Target, a HEPN domain-containing protein from Betaproteobacteria: MKSALDLARRYLELADRDIVAFSKMKDDPDFHATTTCFHAQQGIEKCLKAVLVLHGIAFRKTHDLDELVDLLIARQIPHPFESTTLSVMNPYAVLLRYEDIEFAGVTPAEADKIVALVRRWAGEVVK

Starting binder, a nanobody (VHH) of 114 residues: QVQLVESGGGLVQAEGSLRLSCLVSGDLFSTSKLGWYRQAPGKQREFVARIYPDGDTLYADSVRGRFTISKDNSKKTLYLQMGSLQPEDTAVYYCRLSSFGGYWGQGTQVTVSS

Predicted starting complex, target first:
């Protein structure tokens, strides 16, 4: 039987796979920034899900970071970022999967700061 | 291009009610997650309520039981019915459409006097 902590740790393991991919790609000009930032977005998403699972909070199948953060806020779970800090990453989950649409986005360097913030927080919560 | 325009804010006495509206241009309304957020003076913007395309809702604990989010797809309008208002509900209220990083309205002021 898997505990909530076991499931949360599994989400962090999966997040780290995306974060490692992002880290190897972020300084390599052979990778398009959209592809690189997709992995940043996936890493952030899985960190949020790890914390939600740890607290027993159900969530829909979603890539929408706003939805996941709203669940944290609605359940009063402490987090070190504002409601709009993560929303800049949402397009990367959608555009890479379905369409090639131009949009104003973040640089890999800006994405790196967000990834680091969220991963550190998730690691402190999910010990 | 998506534009959101809030209306219905104003001054109201404690225990009073207000209904906010948000008119959304474009064709993303019925398929998008929609929500209300608020920002009180000196505080960070906070989540109030969300409505999903299927009609499911989510509320912040501070407003549960007092506020109701709803929408009318034919009018492309999002609503927030606010009841039992308290001075702590004083804020600028923003509507949001969650697509492509999110779209925000310019906000409408709600002031609740004691």
């Amino acid at each position: 039987m898997k505990s909530a902590l076991d499931l949360a740790r599994r989400y962090l393991e999966l997040a780290d796979r995306d974060i490692v991919a992002f880290s190897k790609m972020k300084d390599d000009p052979d990778f398009h920034a959209t592809t690189t930032c997709f992995h940043a977005q996936q890493g952030i998403e899985k960190c949020l899900k790890a914390v939600l699972v740890l607290h027993g909070i159900a969530f829909r199948k979603t890539h929408d970071l706003d939805e996941l953060v709203d669940l944290l806020i609605a359940r009063q779970i402490p987090h070190p970022f504002e409601s709009t800090t993560l929303s800049v990453m949402n397009p990367y989950a959608v555009l890479l999967r379905y369409e090639d649409i131009e949009f104003a986005g973040v640089t890999p360097a800006e994405a790196d700061k967000i990834v680091a913030l969220v991963r550190r927080w998730a690691g402190e919560v999910v010990k | 291009q998506v534009q959101l325009v809030e209306s219905g804010g104003g001054l109201v006495q404690a225990e009073g009610s207000l209904r906010l509206s948000c008119l959304v241009s474009g064709d993303l309304f019925s398929t998008s997650k929609l929500g209300w957020y608020r920002q009180a003076p000196g505080k960070q913007r906070e989540f109030v309520a969300r409505i999903y395309p299927d009609g499911d809702t989510l509320y912040a604990d501070s407003v549960r039981g007092r506020f109701t989010i709803s929408k009318d797809n034919s009018k492309k309008t999002l609503y927030l019915q606010m009841g039992s208002l308290q001075p702590e509900d004083t804020a600028v209220y923003y509507c949001r459409l969650s697509s492509f990083g999110g779209y925000w309205g310019q906000g409408t002021q709600v002031t609740v006097s004691s």

The site was a largely acidic patch formed by the target's helical Asp66, Glu67 and Asp70 and loop residue Asp64. Around it lay the target's Arg60 and nonpolar residues including Leu71, Ile73, Ala74, Leu95 and Ile101. The nanobody met this surface with both its CDR loops and its framework. Numbering is sequential along each chain and follows no antibody scheme. Every structure and outcome here was predicted by computer, and none was tested experimentally.

## Round 1

K33G/L58Q changed the starting design, which served as the first lead. Lys33 in CDR1 had formed salt bridges with the target's Asp64 and Glu67, while Leu58 in CDR2 had rested against Asp70, Leu71 and Ala74. The variant was predicted to bind more weakly. It could not be placed reliably on the target. Losing a positive charge beside the acidic patch was a plausible cause, though the edits were not separated.

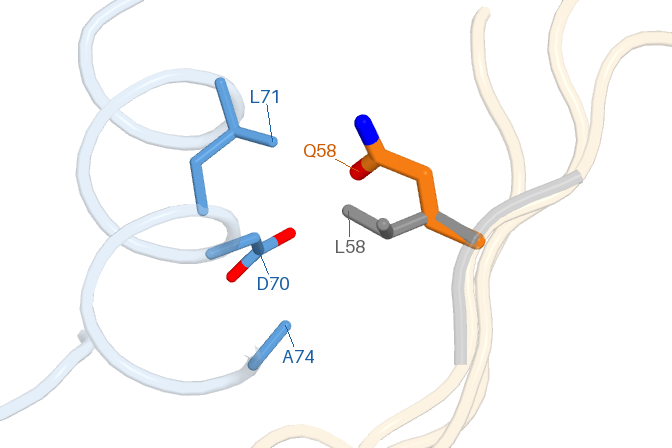
L58Q on the earlier pose beside the target's Asp70, Leu71 and Ala74, with the old side chain gray, the new one orange and target residues blue. Only one of the repeated predictions is pictured each time, with dashes for its possible hydrogen bonds; only those that persist from model to model count as bonds in the text.

## Round 2

D56S/Y59T altered CDR2, where Asp56 had paired with the target's Arg60 and Tyr59 had only grazed Ala74. Predicted binding was much weaker. No dependable pose emerged. Serine cannot form a salt bridge, but replacing Tyr59 may also have disturbed the nanobody's own packing.

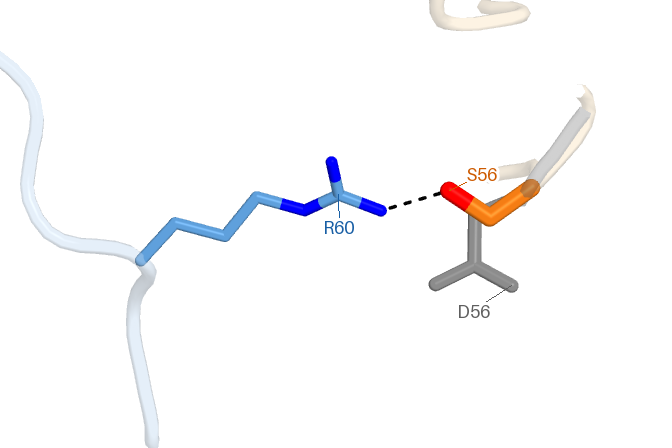
D56S beside the target's Arg60.

## Round 3

K33R/Y52F replaced Lys33, the partner of the target's Asp64 and Glu67, and CDR2's Tyr52, which had lain against Arg60 and hydrogen-bonded to Glu67. This pair was predicted to bind much more weakly. Its placement was uncertain. The edits preserved charge and aromatic character, so the bulkier arginine tip or the missing hydroxyl may have mattered.

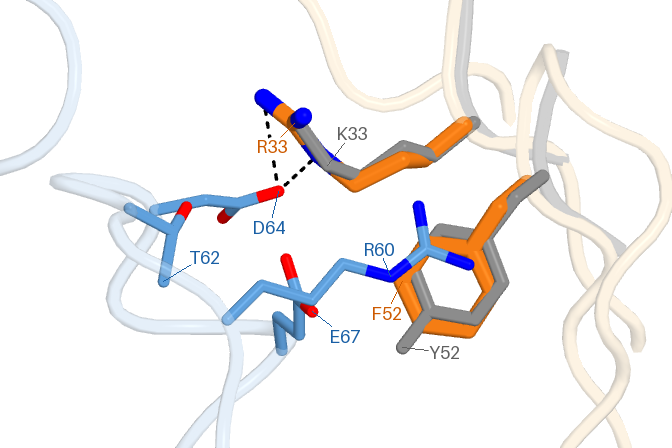
K33R/Y52F with the target's Arg60, Thr62, Asp64 and Glu67.

## Round 4

L58Y/F100I changed Leu58, next to the target's Asp70, Leu71 and Ala74, and CDR3's Phe100, which had leaned on Leu95 and Ile101. The variant was predicted to bind more tightly and became the current lead.

Tyr58 covered Leu71 and Ala74, and Ile100 settled against Pro91. The binder's Phe47 and Ala60 also reached Ala74, and its Arg50 packed against Asp70. A closer fit along the helix, or a branched side chain suiting the nonpolar patch, could have accounted for the gain.

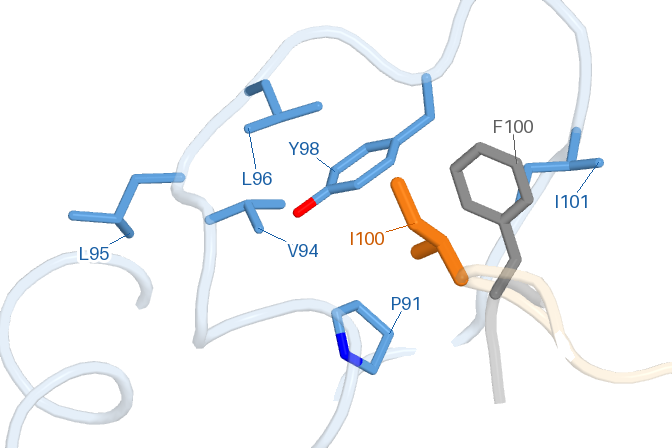
F100I among the target's Pro91, Val94, Leu95 and Ile101.

## Round 5

D54Y/D56N replaced the CDR2 aspartates that had formed salt bridges with the target's Arg60. The result was predicted to bind much more weakly than the current lead. Neither new residue kept a steady hold on the target, although the binder's Tyr52 gained a hydrogen bond to Arg60. Stripping this much negative charge from around an arginine was the likely cost.

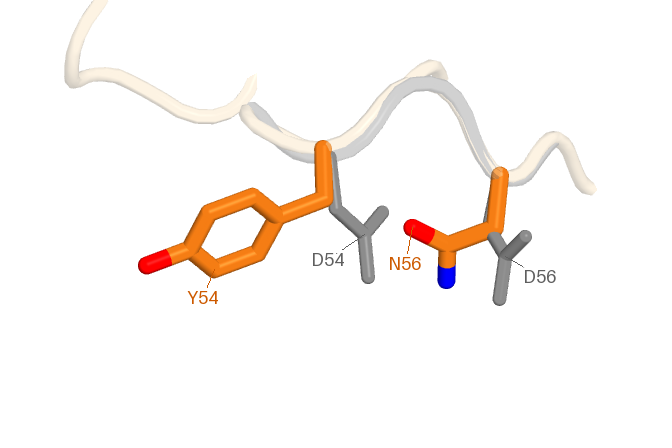
D54Y/D56N, with the old binder overlaid on the new pose and no target residue near enough to draw.

## Round 6

D56V/R96H removed Asp56, paired with the target's Arg60, and CDR3's Arg96, paired with Asp66. Predicted binding was about the same, and the lead was kept.

Val56 merely brushed Arg60 and His96 made no lasting contact. The pose shifted, with the binder's Lys33 trading Glu67 for Asp66 and its Tyr37 leaving Asp70 for Thr84. This rearrangement may have offset the losses, and it suggested that Asp56 was not indispensable.

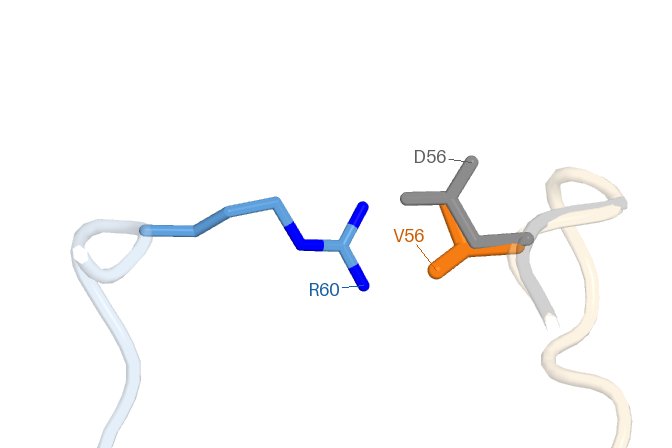
D56V beside the target's Arg60, with the old binder overlaid on the new pose.

## Round 7

Y52H/Y59H put histidine in place of Tyr52, which had touched the target's Arg60 and Glu67, and Tyr59, at the fringe of Ala74. Much weaker binding was predicted. The variant had no trustworthy pose. Position 52 was the likelier source, since it sat within the interface and histidine offers a smaller ring.

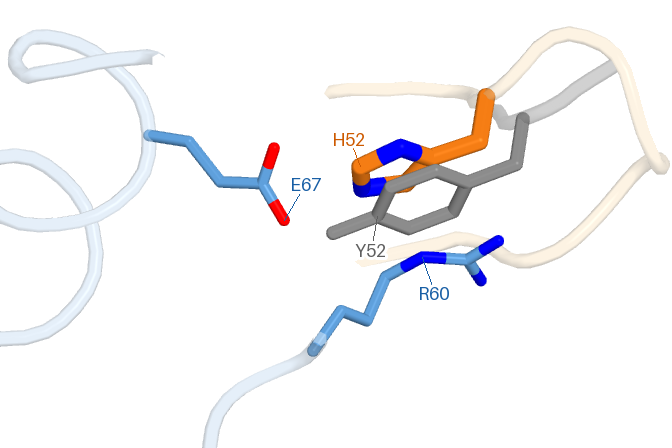
Y52H with the target's Arg60 and Glu67.

## Round 8

Y52W/R96K exchanged Tyr52, which had contacted the target's Arg60 and hydrogen-bonded to Glu67, and Arg96, the partner of Asp66. The design was predicted to bind more tightly and took over as the current lead.

Trp52 lay against Arg60 and Glu67 without the hydrogen bond, while Lys96 preserved the salt bridge to Asp66. A broad indole ring can stack well against arginine, which may have helped, but either edit could have supplied the improvement.

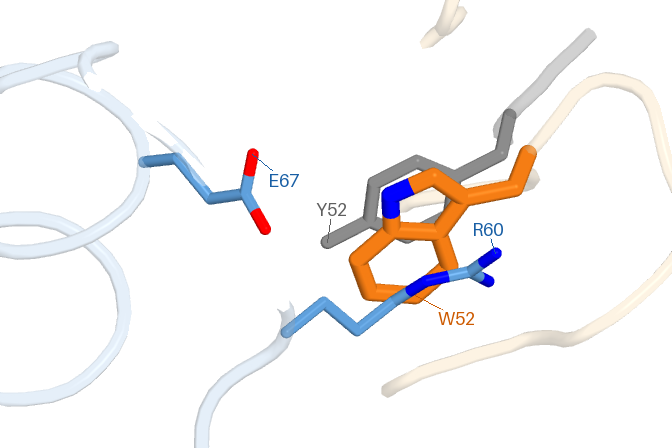
Y52W with the target's Arg60 and Glu67.

## Round 9

W52Q/D54L replaced Trp52, resting on the target's Arg60 and Glu67, and Asp54, which had paired with Arg60. This variant was predicted to bind more weakly. Gln52 hardly reached Arg60, Leu54 found no stable partner, and the pose moved so that the binder's Lys33 came close to Arg60. Loss of the ring and the acid, along with repulsion between like charges, probably contributed.

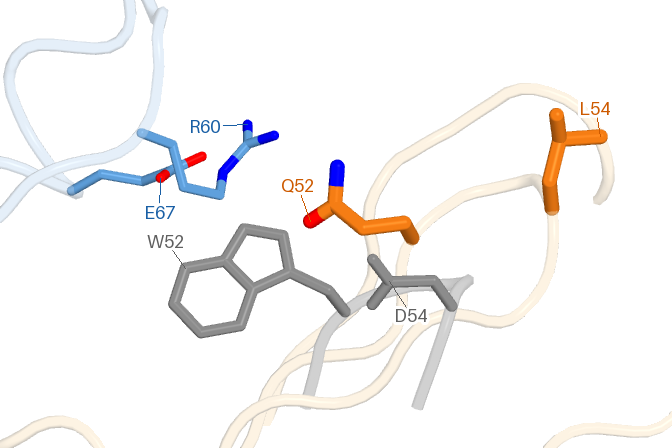
W52Q/D54L with the target's Arg60 and Glu67.

## Round 10

W52Y/G102S restored tyrosine in place of Trp52, against the target's Arg60 and Glu67, and changed CDR3's Gly102, which had no steady contact. Predicted binding was essentially unchanged, so the lead retained Trp52 and Gly102.

In a shifted pose, Tyr52 hydrogen-bonded to Arg60 and Glu67, and Ser102 skimmed Asp66. Tyrosine's polar contacts may have made up for its smaller surface, suggesting that either ring could serve here.

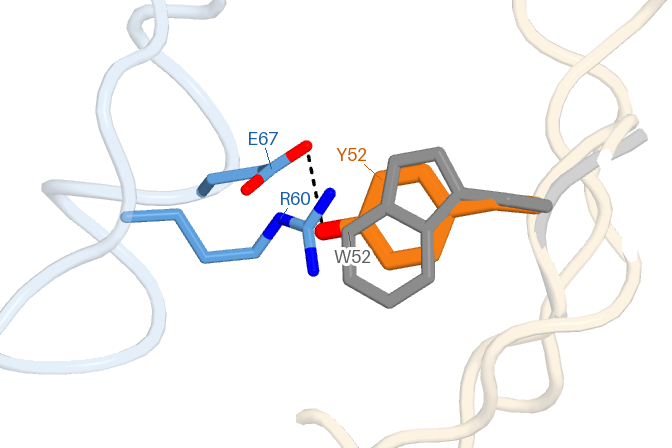
W52Y with the target's Arg60 and Glu67, the old binder overlaid on the new pose.

## Round 11

R50N/I100A shortened CDR2's Arg50, which had lain along the target's Glu67 and formed a salt bridge with Asp70, and Ile100, which in this lead touched Val94. The pair was predicted to bind much more weakly. No convincing pose was found. Charge at the acidic helix and nonpolar bulk in CDR3 were lost together, and either might have been responsible.

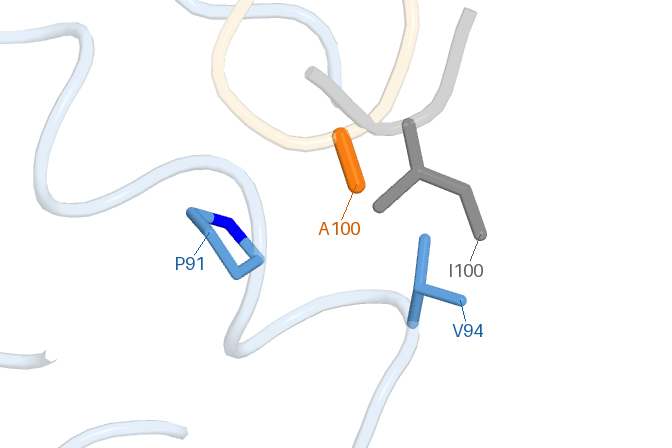
I100A near the target's Pro91 and Val94.

## Round 12

Y58H/S98V changed Tyr58, lying over the target's Leu71 and Ala74, and CDR3's Ser98, just within reach of Asp64. The prediction was for much weaker binding. His58 had no persistent contact, Val98 remained marginal to Asp64, and the binder's Phe47 left Ala74. Lost packing or a nonpolar valine near an acid could have hurt, but the contacts did not clearly explain so large a drop.

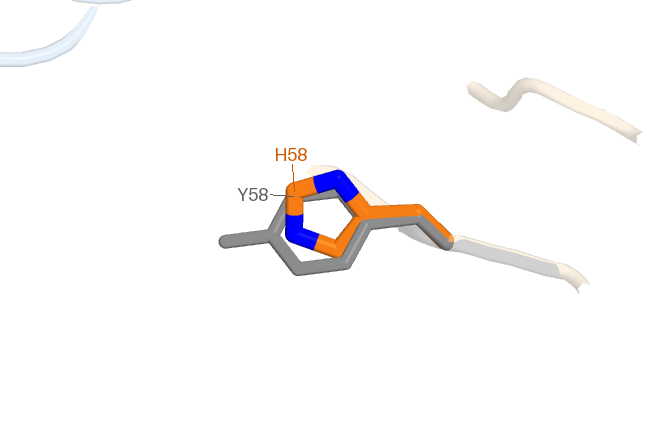
Y58H, with the old binder overlaid on the new pose and no target residue near enough to draw.

## Round 13

R50K/W52Y replaced Arg50, the partner of the target's Asp70, and Trp52, against Arg60 and Glu67. The variant was predicted to bind much more weakly. Its pose was unresolved. Because W52Y had been tolerated in round 10, suspicion fell on Lys50, which kept the charge but lacked arginine's reach and flat, hydrogen-bonding guanidinium group.

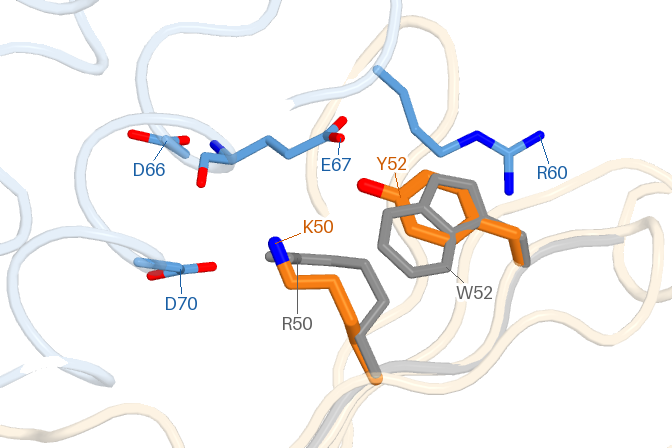
R50K/W52Y on the earlier pose, with the target's Arg60, Asp66, Glu67 and Asp70.

## Round 14

K33H/R50Y put rings in place of Lys33, paired with the target's Asp64 and Glu67, and Arg50, paired with Asp70. Binding was predicted to be far weaker. The nanobody could not be positioned with confidence. Tyrosine is neutral and histidine mostly so, which probably left the acidic patch short of countercharges.

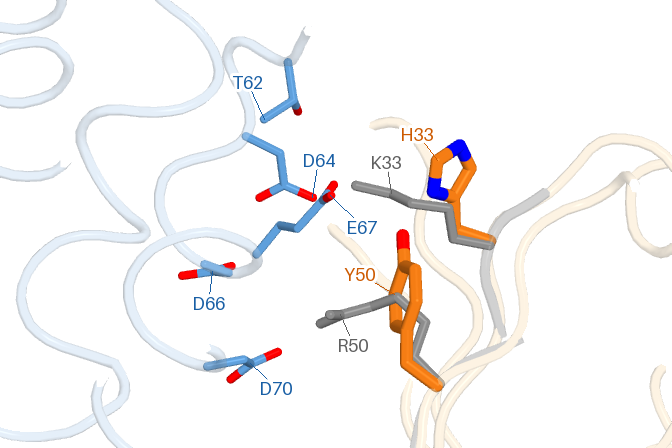
K33H/R50Y on the earlier pose, facing the target's Asp64, Asp66, Glu67 and Asp70.

## Round 15

R50H/I100Y changed Arg50, which had contacted the target's Glu67 and Asp70, and Ile100, next to Val94. This combination was predicted to bind much more weakly. It gave no reliable pose. Histidine was probably a poor partner for Asp70, and tyrosine may also have fitted the nonpolar patch badly.

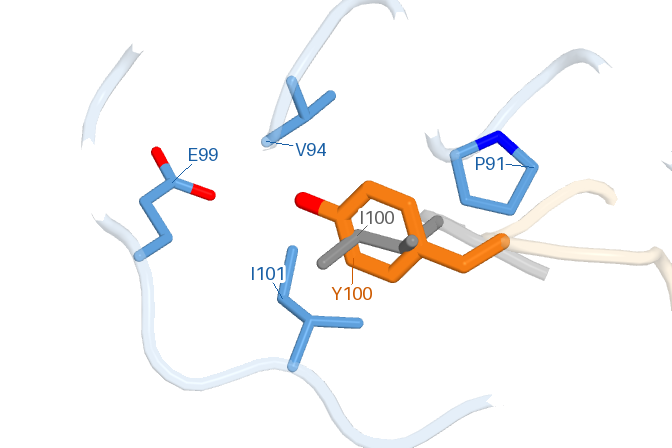
I100Y near the target's Pro91, Val94, Glu99 and Ile101.

## Round 16

Y58E/Y59H replaced Tyr58, which had covered the target's Leu71 and Ala74, and Tyr59, which had grazed Ala74. The variant was predicted to bind more tightly, and both edits passed into the current lead.

Glu58 lightly touched Arg60, while His59 made no steady contact. The binder's framework Gln44 left Glu82 to pack against Ile73 and hydrogen-bond to His79, but similar moves had appeared in variants that did not improve. Extra negative charge near Arg60 may have helped, though the contacts alone did not explain the gain.

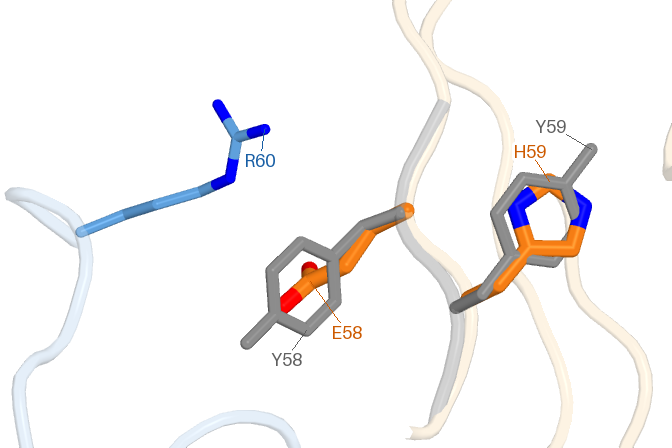
Y58E/Y59H near the target's Arg60, with the old binder overlaid on the new pose.

## Round 17

K33P/R50T removed the salt bridges from Lys33 to the target's Asp64 and Glu67 and from Arg50 to Asp70. Much weaker binding was predicted against the current lead. No credible pose remained. Neither replacement could balance the acids, and proline may also have strained the backbone of CDR1.

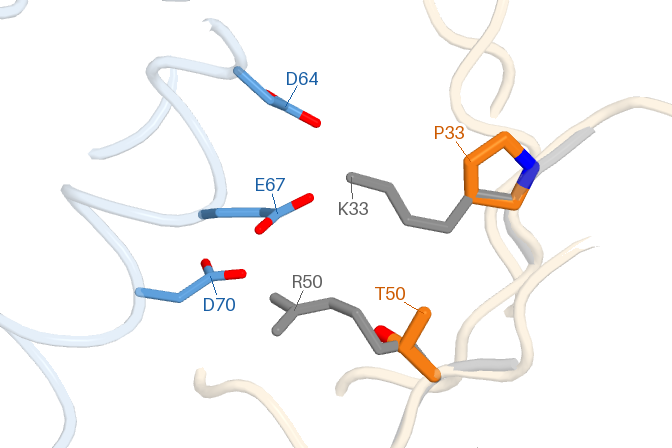
K33P/R50T on the earlier pose, with the target's Asp64, Glu67 and Asp70.

## Round 18

K33R/I100V changed Lys33, still paired with the target's Asp64 and Glu67, and Ile100, now against Pro91 and Ile101. The design was predicted to bind much more weakly.

Arg33 kept the salt bridges, and Val100 touched Pro91 and Phe103 but not Ile101. The binder's Asp56 also lost its pairing with Arg60. These modest changes did not fully account for the drop, although K33R had also been part of the weaker variant in round 3.

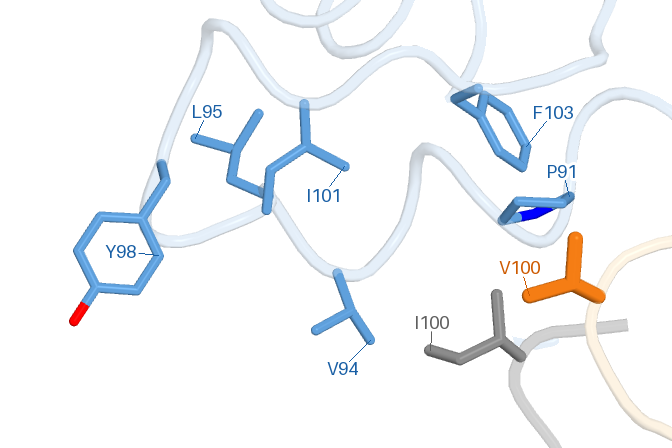
I100V among the target's Pro91, Val94, Ile101 and Phe103.

## What the predictions favored

The best design came from round 16 and carried Y52W/L58E/Y59H/R96K/F100I relative to the start. It was predicted to bind much more tightly than the starting nanobody, with moderate confidence in the modelled interface.

Final sequence: QVQLVESGGGLVQAEGSLRLSCLVSGDLFSTSKLGWYRQAPGKQREFVARIWPDGDTEHADSVRGRFTISKDNSKKTLYLQMGSLQPEDTAVYYCKLSSIGGYWGQGTQVTVSS

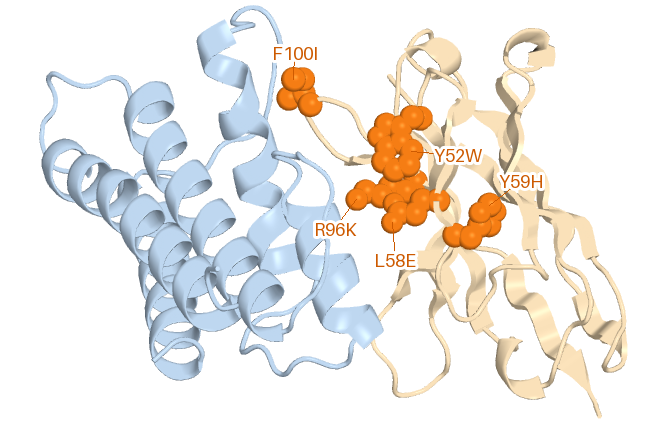
The final complex, with the target pale blue, the binder pale orange and side chains that differ from the start as orange spheres.

The predictions favored positive side chains facing the target's acidic patch: Lys33 for Asp64 and Glu67, Arg50 for Asp70, and Lys96 for Asp66. Every variant that changed binder position 33 or 50 was predicted to bind more weakly, even with the charge preserved, though each carried a second edit. Position 96 appeared more forgiving.

At the target's Arg60, they favored a large aromatic residue at binder position 52, tryptophan or tyrosine, with acidic residues nearby. Asp56 held the final salt bridge but was replaceable in one pairing, and Glu58 sat at the edge of contact. Ile100 suited the nonpolar patch around the target's Pro91 and Ile101. In the framework, which was not edited at these positions, Tyr37 and Phe47 met the target's Asp70, and Gln44 met Ile73 and His79.

The changes to avoid, as far as paired edits could show, were replacing the binder's Lys33 or Arg50, putting a smaller side chain than tyrosine at 52, removing Asp54, and exchanging Ile100 for alanine, valine or tyrosine.